Nanobody designs against SecC from Brevibacillus laterosporus

The starting design is a nanobody that sits on a partly helical patch of the zinc chelation protein SecC, using its three CDR loops and part of its framework. Every structure and effect on binding here is a presumably reasonable guess from structure prediction, and none is measured.

Target sequence, possibly a single domain: MLHKYIDLDLTWDNENYITTAHNIVKNMQADYKPDTIAAAINLWHKYAHATHPVIRKAGIIEASIEYSIATIMDIPITQAALASKYNVSAGTISKRVQDMLDNDWFTEQTTS

Starting design: EVQLVESGGGLVQAGGSLRLSCVASGITLSKQIMAWYRQPPGNERDWVATIIGTMILYADSVKGRFTVSRDNAKNTLYLQMNSLEPEDTATYYCWDAFKKIWGQGTLVTVSS

Predicted complex (target, then binder):
């Protein structure tokens, strides 16, 4: 169960990050396979622990995670569609997705 | 231009192991989001794993049996496949999510 996975198996630095993870499940469960949603939660968990983002508006992270995981898994979706779904601008999604999928911060932490 | 060349496929007995390689040219692998996919005979391509910097996401069907690694000096992505089963029989592809480029594939046949 993904809600139990979020609450019991993962450790979060901030209660807002937990809320965002539950929103990811809620927003994706109608359209995506459970394995895809699990990958989205793992991406958010890793990103949140690496960068400690400030969540200024609900929906930005959720839209950006959905677009990021769809891109990773070659699932067709547009930033415009997600901007409409989450009531955020496509430009805001684009900037956050670029930050999430730009692996310079992953590379500096672990690679030679 | 950008090229991805997979190798290391072949015939292997159930329970055996293989290591696949994907050599990249025209890109720096550590700056990309790379994935392994597989296409069983007569079926659609299935997602296997994705690497983003040092974060690795696995499909549930391969978790614990397959391991992705990267050698940045050789610009090469690896897929170590252990405990192979006949249902792992497929053509395995390397994928660059940013460039939208597939390799040519390498065939893995797992006999019972």
């Amino acid at each position: 169960m993904l809600h139990k996975y979020i609450d019991l198996d993962l450790t979060w630095d901030n209660e807002n990050y937990i809320t965002t993870a539950h929103n990811i499940v809620k927003n994706m469960q109608a359209d995506y396979k459970p394995d895809t949603i699990a990958a989205a939660i793992n991406l958010w968990h890793k990103y949140a622990h690496a960068t400690h983002p400030v969540i200024r508006k609900a929906g930005i992270i959720e839209a950006s995670i959905e677009y990021s995981i769809a891109t990773i898994m070659d699932i067709p979706i547009t930033q415009a569609a997600l901007a409409s779904k989450y009531n955020v601008s496509a430009g805001t999604i684009s900037k956050r997705v670029q930050d999430m999928l730009d692996n310079d911060w992953f590379t500096e932490q672990t690679t030679s | 231009e950008v090229q991805l060349v997979e190798s290391g496929g072949g015939l292997v007995q159930a329970g055996g192991s293989l290591r696949l390689s994907c050599v990249a040219s025209g890109i720096t692998l550590s700056k990309q989001i790379m994935a392994w996919y597989r296409q069983p005979p007569g079926n659609e391509r299935d997602w296997v794993a994705t690497i983003i910097g040092t974060m690795i996401l696995y499909a549930d069907s391969v978790k614990g049996r397959f391991t992705v690694s990267r050698d940045n000096a050789k610009n090469t992505l690896y897929l170590q496949m252990n405990s192979l089963e006949p249902e792992d029989t497929a053509t395995y592809y390397c994928w660059d999510a940013f460039k939208k480029i597939w390799g040519q594939g390498t065939l893995v046949t797992v006999s019972s």

Numbering runs sequentially along each chain, with no antibody scheme. In CDR1, binder S30 and Q32 make backbone hydrogen bonds to target N103, and I33 rests on target L101. In CDR2, T50 lies against target I72, I52 against I72 and F106, M55 against L43, K46 and F106, and L57 against N42. From the framework, Y37 hydrogen-bonds to the backbone of target M73, W47 packs against that methionine, and D60 sits against the like-charged target D35. W95 in CDR3 meets target D74. This design is the current lead to begin with.

The first design makes the CDR2 edit I52L, and predicted affinity falls. Binder I52 packs between target I72 and F106, while the leucine variant has no reliable placement on the target. The two side chains are alike in size and hydrophobicity, so the position of the branch may matter.

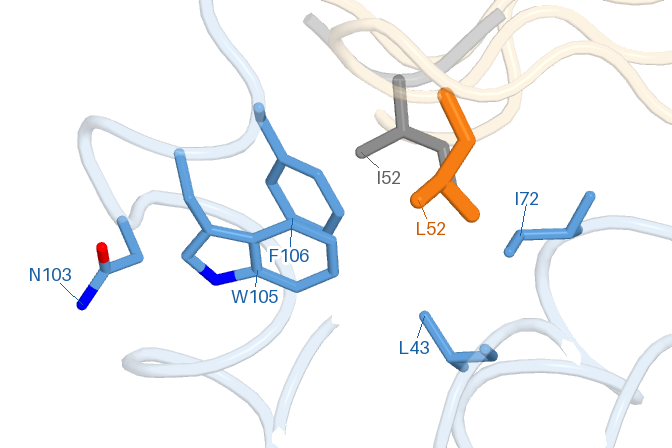
I52L near target I72 and F106, with the old side chain in gray, the new one in orange and target residues in blue. Only one of the repeated predictions is pictured each time, with dashes for its possible hydrogen bonds; the discussion ignores those that don't recur across predictions.

G53Y, also in CDR2, gives weaker predicted binding. The glycine only grazes target N103 and F106, and with tyrosine the arrangement of the complex becomes uncertain. The loop may need glycine's backbone freedom or its small size.

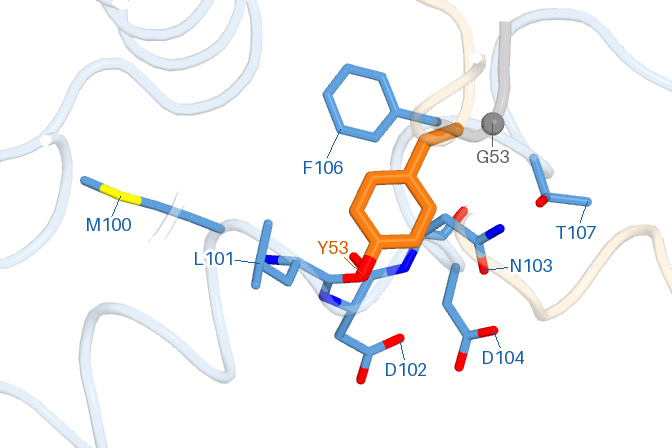
G53Y laid onto the earlier design's pose, near target N103, D104 and F106.

Pairing S30H in CDR1 with T54Q in CDR2 leaves predicted affinity about the same. Binder H30 keeps the hydrogen bond to target N103, as one might expect of a backbone contact. Q54 brushes target F106, as threonine does, and also T110, while binder I52 loses its packing against target I72. Neither edit is kept.

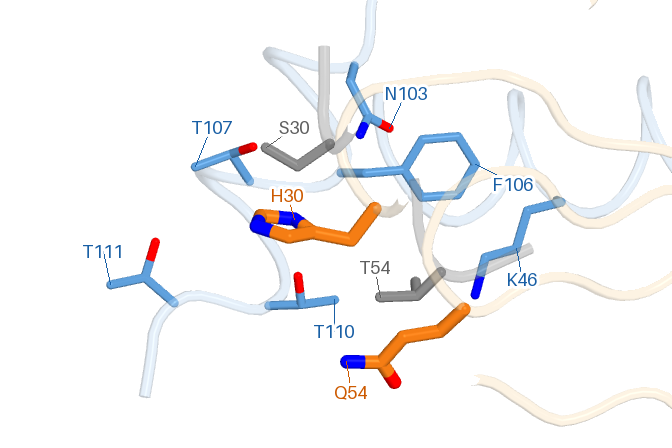
T54Q and S30H, with target K46, N103, F106 and T110.

With T54S alone, predicted binding is essentially unchanged. Threonine and serine both make only glancing contact with target F106, so the threonine's methyl group seems to contribute little. The starting design remains the current lead.

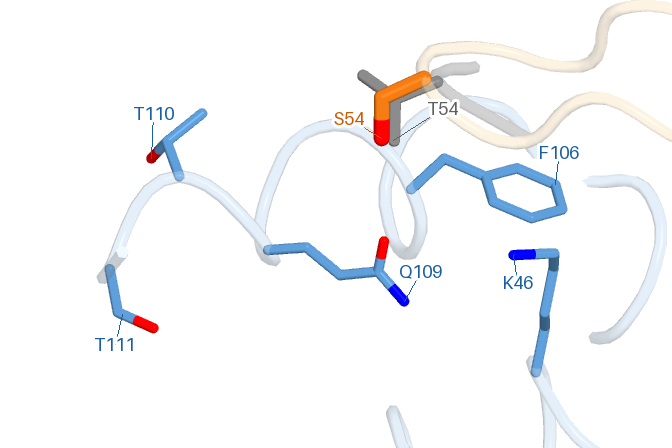
T54S near target K46, F106 and T110.

The next design combines G53Q in CDR2 with A97N in CDR3, and predicted affinity falls. The original residues are marginal contacts, G53 with target N103 and F106 and A97 with target T71. With larger polar side chains at both sites, the binder cannot be placed with confidence. Either edit could be responsible.

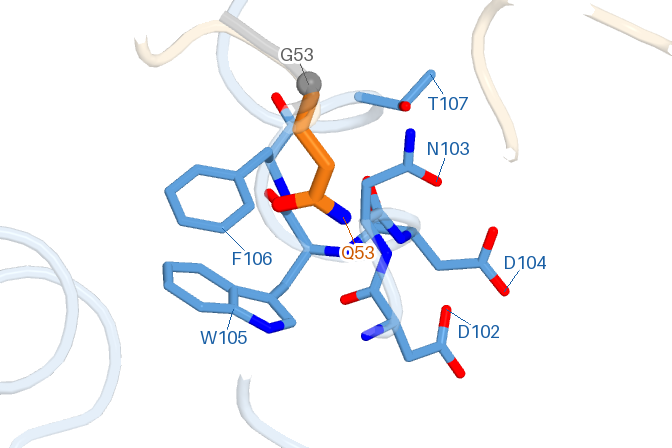
G53Q laid onto the earlier design's pose, near target N103 and F106.

K31H in CDR1 makes predicted binding weaker. The lysine hardly reaches target N103 and D104, yet the histidine variant has no dependable pose. These faint contacts do not explain the loss.

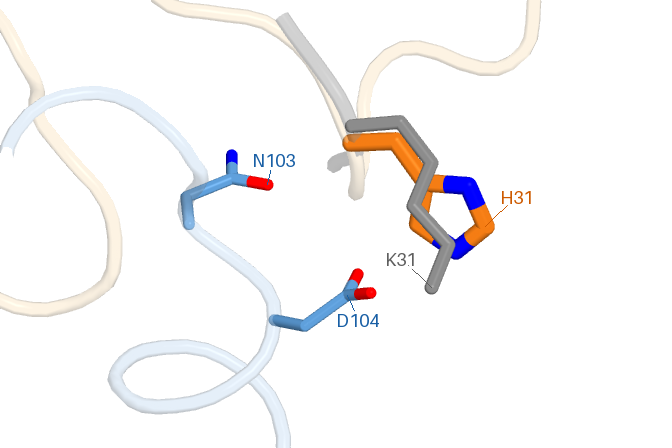
K31H laid onto the earlier design's pose, beside target N103 and D104.

When T54D in CDR2 and A97L in CDR3 go in together, predicted affinity rises sharply. Binder position 54 trades a light touch on target F106 for a salt bridge with target K46, a charge pairing that threonine, serine and glutamine cannot offer. At 97, leucine is long enough to pack against target T71, which alanine only skims.

The whole binder also shifts. Its K31 gains a backbone hydrogen bond to target N103, I33 gains packing against target F106, and Y37 against target D74. Binder Y37 gives up its bond to the target M73 backbone, and I52 leaves target I72. The gain cannot be assigned to either edit alone, and both are carried forward as the current lead.

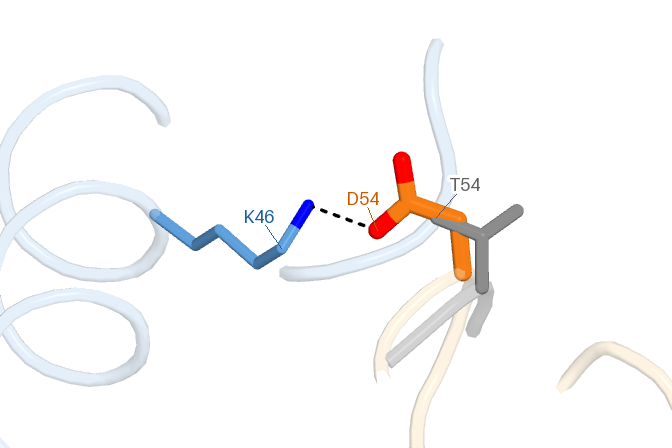
T54D and target K46, with the old binder laid onto the new pose.

K31H is tried again on this background, and predicted affinity holds about level. The backbone hydrogen bond to target N103 gives way to histidine packing against target T107, perhaps an even trade. The cost of an edit evidently depends on the rest of the design. Lysine stays.

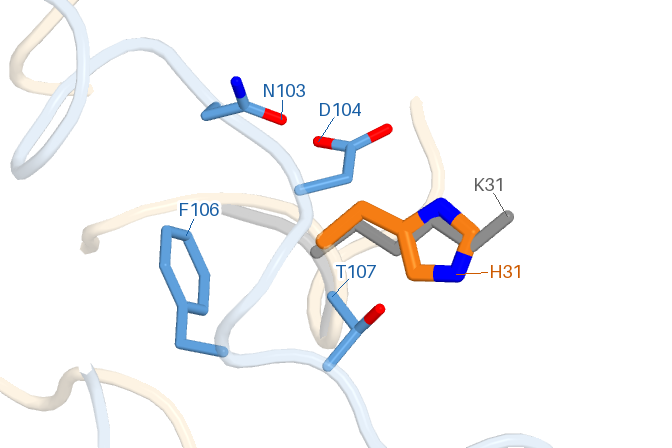
K31H with target N103, D104, F106 and T107.

I52R in CDR2 gives much weaker predicted binding. In the current lead, the isoleucine lies against target F106, and with arginine no convincing complex emerges. A long, charged side chain is probably a poor match for this hydrophobic spot, where even leucine is unfavorable in the starting design.

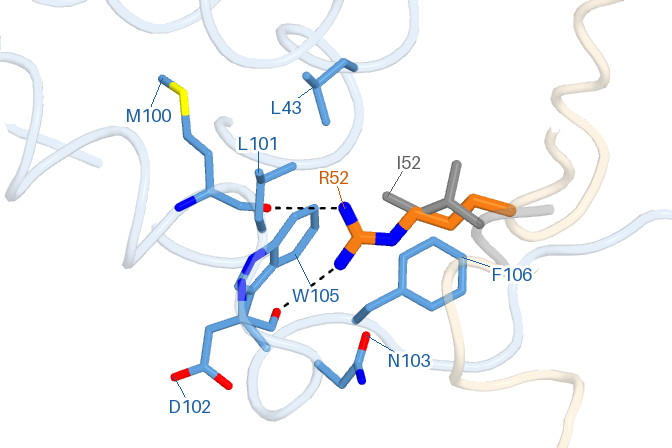
I52R among target L43, M100, W105 and F106.

With the CDR2 edit T50Y, predicted affinity falls steeply. Binder T50 both packs against target I72 and hydrogen-bonds to its backbone, whereas the tyrosine variant finds no trustworthy pose. Tyrosine also has a hydroxyl, but carries it at the far end of a bulky ring that probably cannot reproduce the close fit.

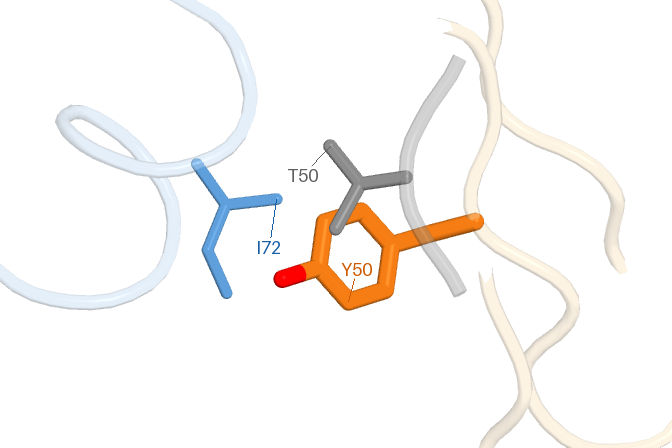
T50Y beside target I72.

M55L, again in CDR2, makes predicted binding far weaker. In the current lead, the methionine rests on helical residues A39 and N42 of the target. The leucine variant's placement is uncertain. A flexible, unbranched chain may suit this particular pose better than a branched one.

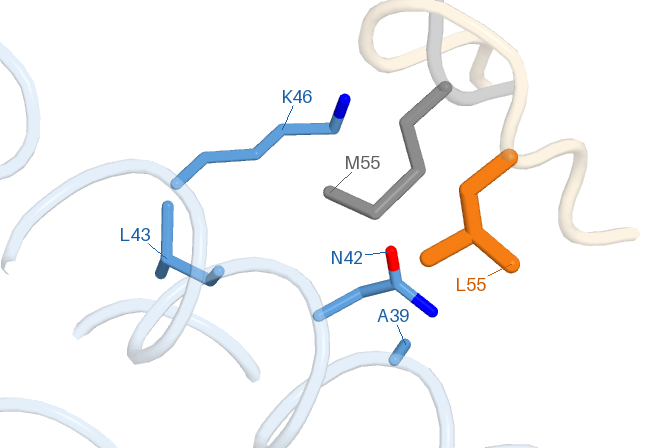
M55L with target A39, N42, L43 and K46.

The next design carries L57F in CDR2, and predicted affinity rises. Leucine contacts target A39 and M73. Phenylalanine keeps both and extends to target I69 and I72, so its broad ring appears to cover this hydrophobic patch more fully. This design becomes the current lead.

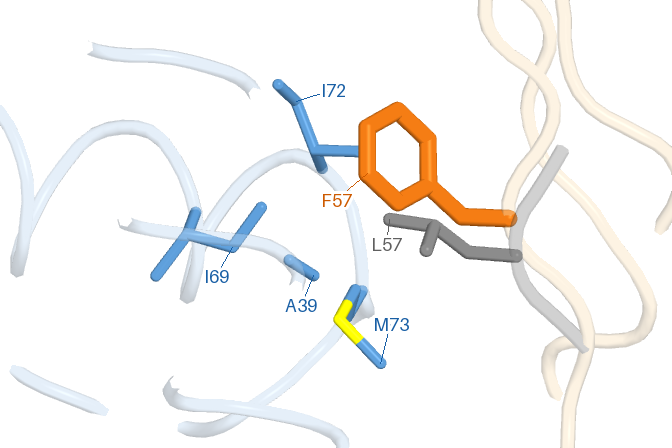
L57F among target A39, I69, I72 and M73.

Repeating M55L with F57 in place leaves predicted binding about the same. Binder M55 now lies against target L43 and K46, and leucine keeps these partners while adding N42. The altered seating on the helix may be why leucine is tolerated here. It brings no clear benefit, so methionine stays.

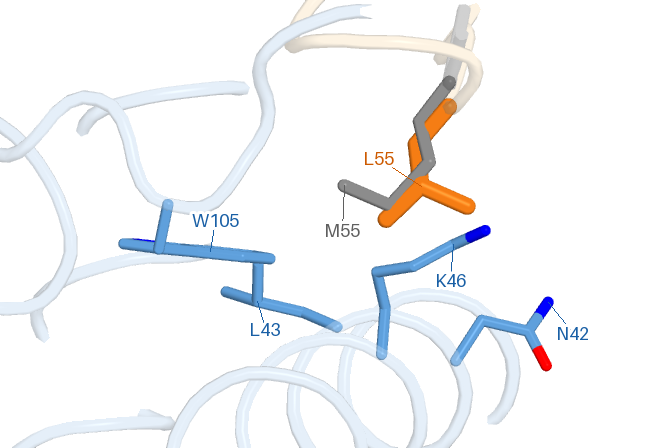
M55L with target N42, L43, K46 and W105.

After I33L in CDR1, predicted affinity falls a long way. Isoleucine packs against target L101 and F106, while leucine only grazes target I72 and L101. The salt bridge from binder D54 to target K46 disappears as well. This suggests that the shape of I33 helps seat the binder, with effects that reach a neighboring loop.

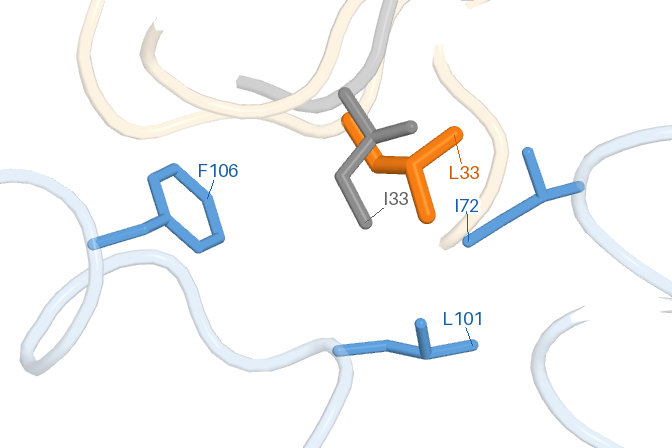
I33L near target I72, L101 and F106.

Combining G53F in CDR2 with F98Y in CDR3 gives weaker predicted binding. Locally, both look productive. Binder F53 packs against target K46, W105 and F106, where glycine scarcely meets F106. Y98 turns a faint contact with target L101 into packing against L101 and D102, plus a hydrogen bond to D102. Binder I33 and L97 also gain contact with target I72.

However, binder M55 loses target K46, and F57 loses target I69. The added bulk may disturb existing packing, though the two edits cannot be separated. New contacts alone do not ensure a better prediction, and neither edit is kept.

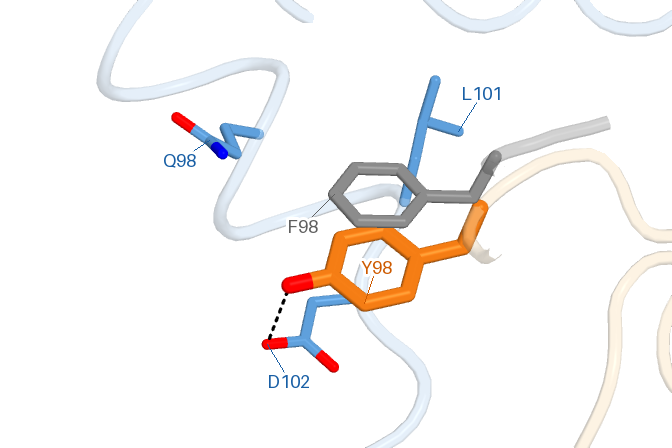
F98Y with target Q98, L101 and D102.

With T50Q and I52L together in CDR2, predicted affinity falls heavily. The current lead uses T50 to hold target I72 and its backbone, and I52 to pack against target F106. The variant yields no reliable pose. The share of each edit is unknown, but the result agrees with the earlier single edits at these positions.

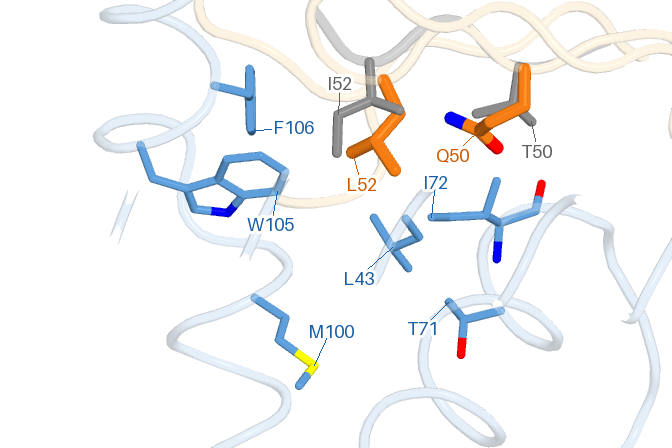
I52L and T50Q laid onto the earlier design's pose, near target I72, W105 and F106.

Another design joins K31Y in CDR1 to the CDR2 reversal F57L, and predicted binding is much weaker. Binder position 31 exchanges its present packing against target T107 for a backbone hydrogen bond to N103. L57 keeps target A39 and M73 but loses I69 and I72. The pose shifts, binder Y37 loses both its hydrogen bond and its packing with target D74, and M55 leaves target K46. Removing the ring probably contributes, given the result of L57F alone, but K31Y may add to the loss.

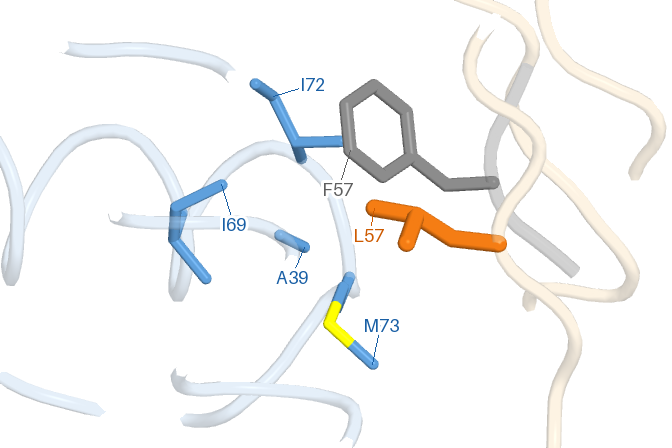
F57L among target A39, I69, I72 and M73.

F98L in CDR3 makes predicted binding stronger. Phenylalanine hardly contacts target L101, while leucine packs against both L101 and D102. The smaller aliphatic side chain seems to settle more easily against this helix end. The edit is kept.

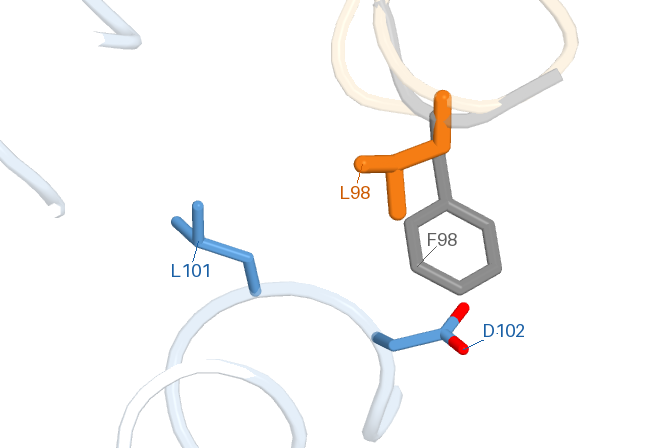
F98L beside target L101 and D102.

This design is the best overall. It carries T54D, L57F, A97L and F98L, its interface is modelled with confidence, and its predicted binding is far stronger than that of the start.

Final design: EVQLVESGGGLVQAGGSLRLSCVASGITLSKQIMAWYRQPPGNERDWVATIIGDMIFYADSVKGRFTVSRDNAKNTLYLQMNSLEPEDTATYYCWDLLKKIWGQGTLVTVSS

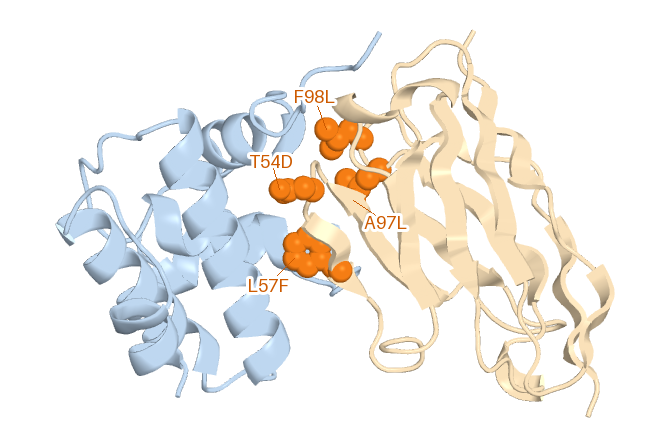
The whole final complex, with the target in pale blue, the binder in pale orange and the side chains that differ from the start as orange spheres.

Against this target, the predictions favor closely fitted hydrophobic packing supported by complementary charges. They favor an aromatic ring at binder 57 to cover target A39, I69, I72 and M73. They favor isoleucine at 33, against target L101 and F106, and at 52, against F106, along with a compact threonine at 50 to pack against target I72 and bond to its backbone. Methionine at 55 suits target L43 and K46, with leucine tolerated in only one of the backgrounds tried. Leucine at 98 suits target L101 and D102. Aspartate at 54, facing target K46, and leucine at 97, against target T71, are favored as a pair, even though D54 ends up near the like-charged target E108.

The framework also takes part, although no edit tests it. In the final model, binder Y37 hydrogen-bonds to target D74, W47 lies against target M73 and D74, and binder D60 and K63 form salt bridges with target K33 and D35, respectively.

The predictions disfavor a bulky ring at binder 50, arginine at 52, and the seemingly mild swap of isoleucine for leucine at 33 or 52. No design edited at 30 or 31 shows a gain. They also favor keeping glycine at 53, since every design that replaces it, alone or alongside another edit, has weaker predicted binding.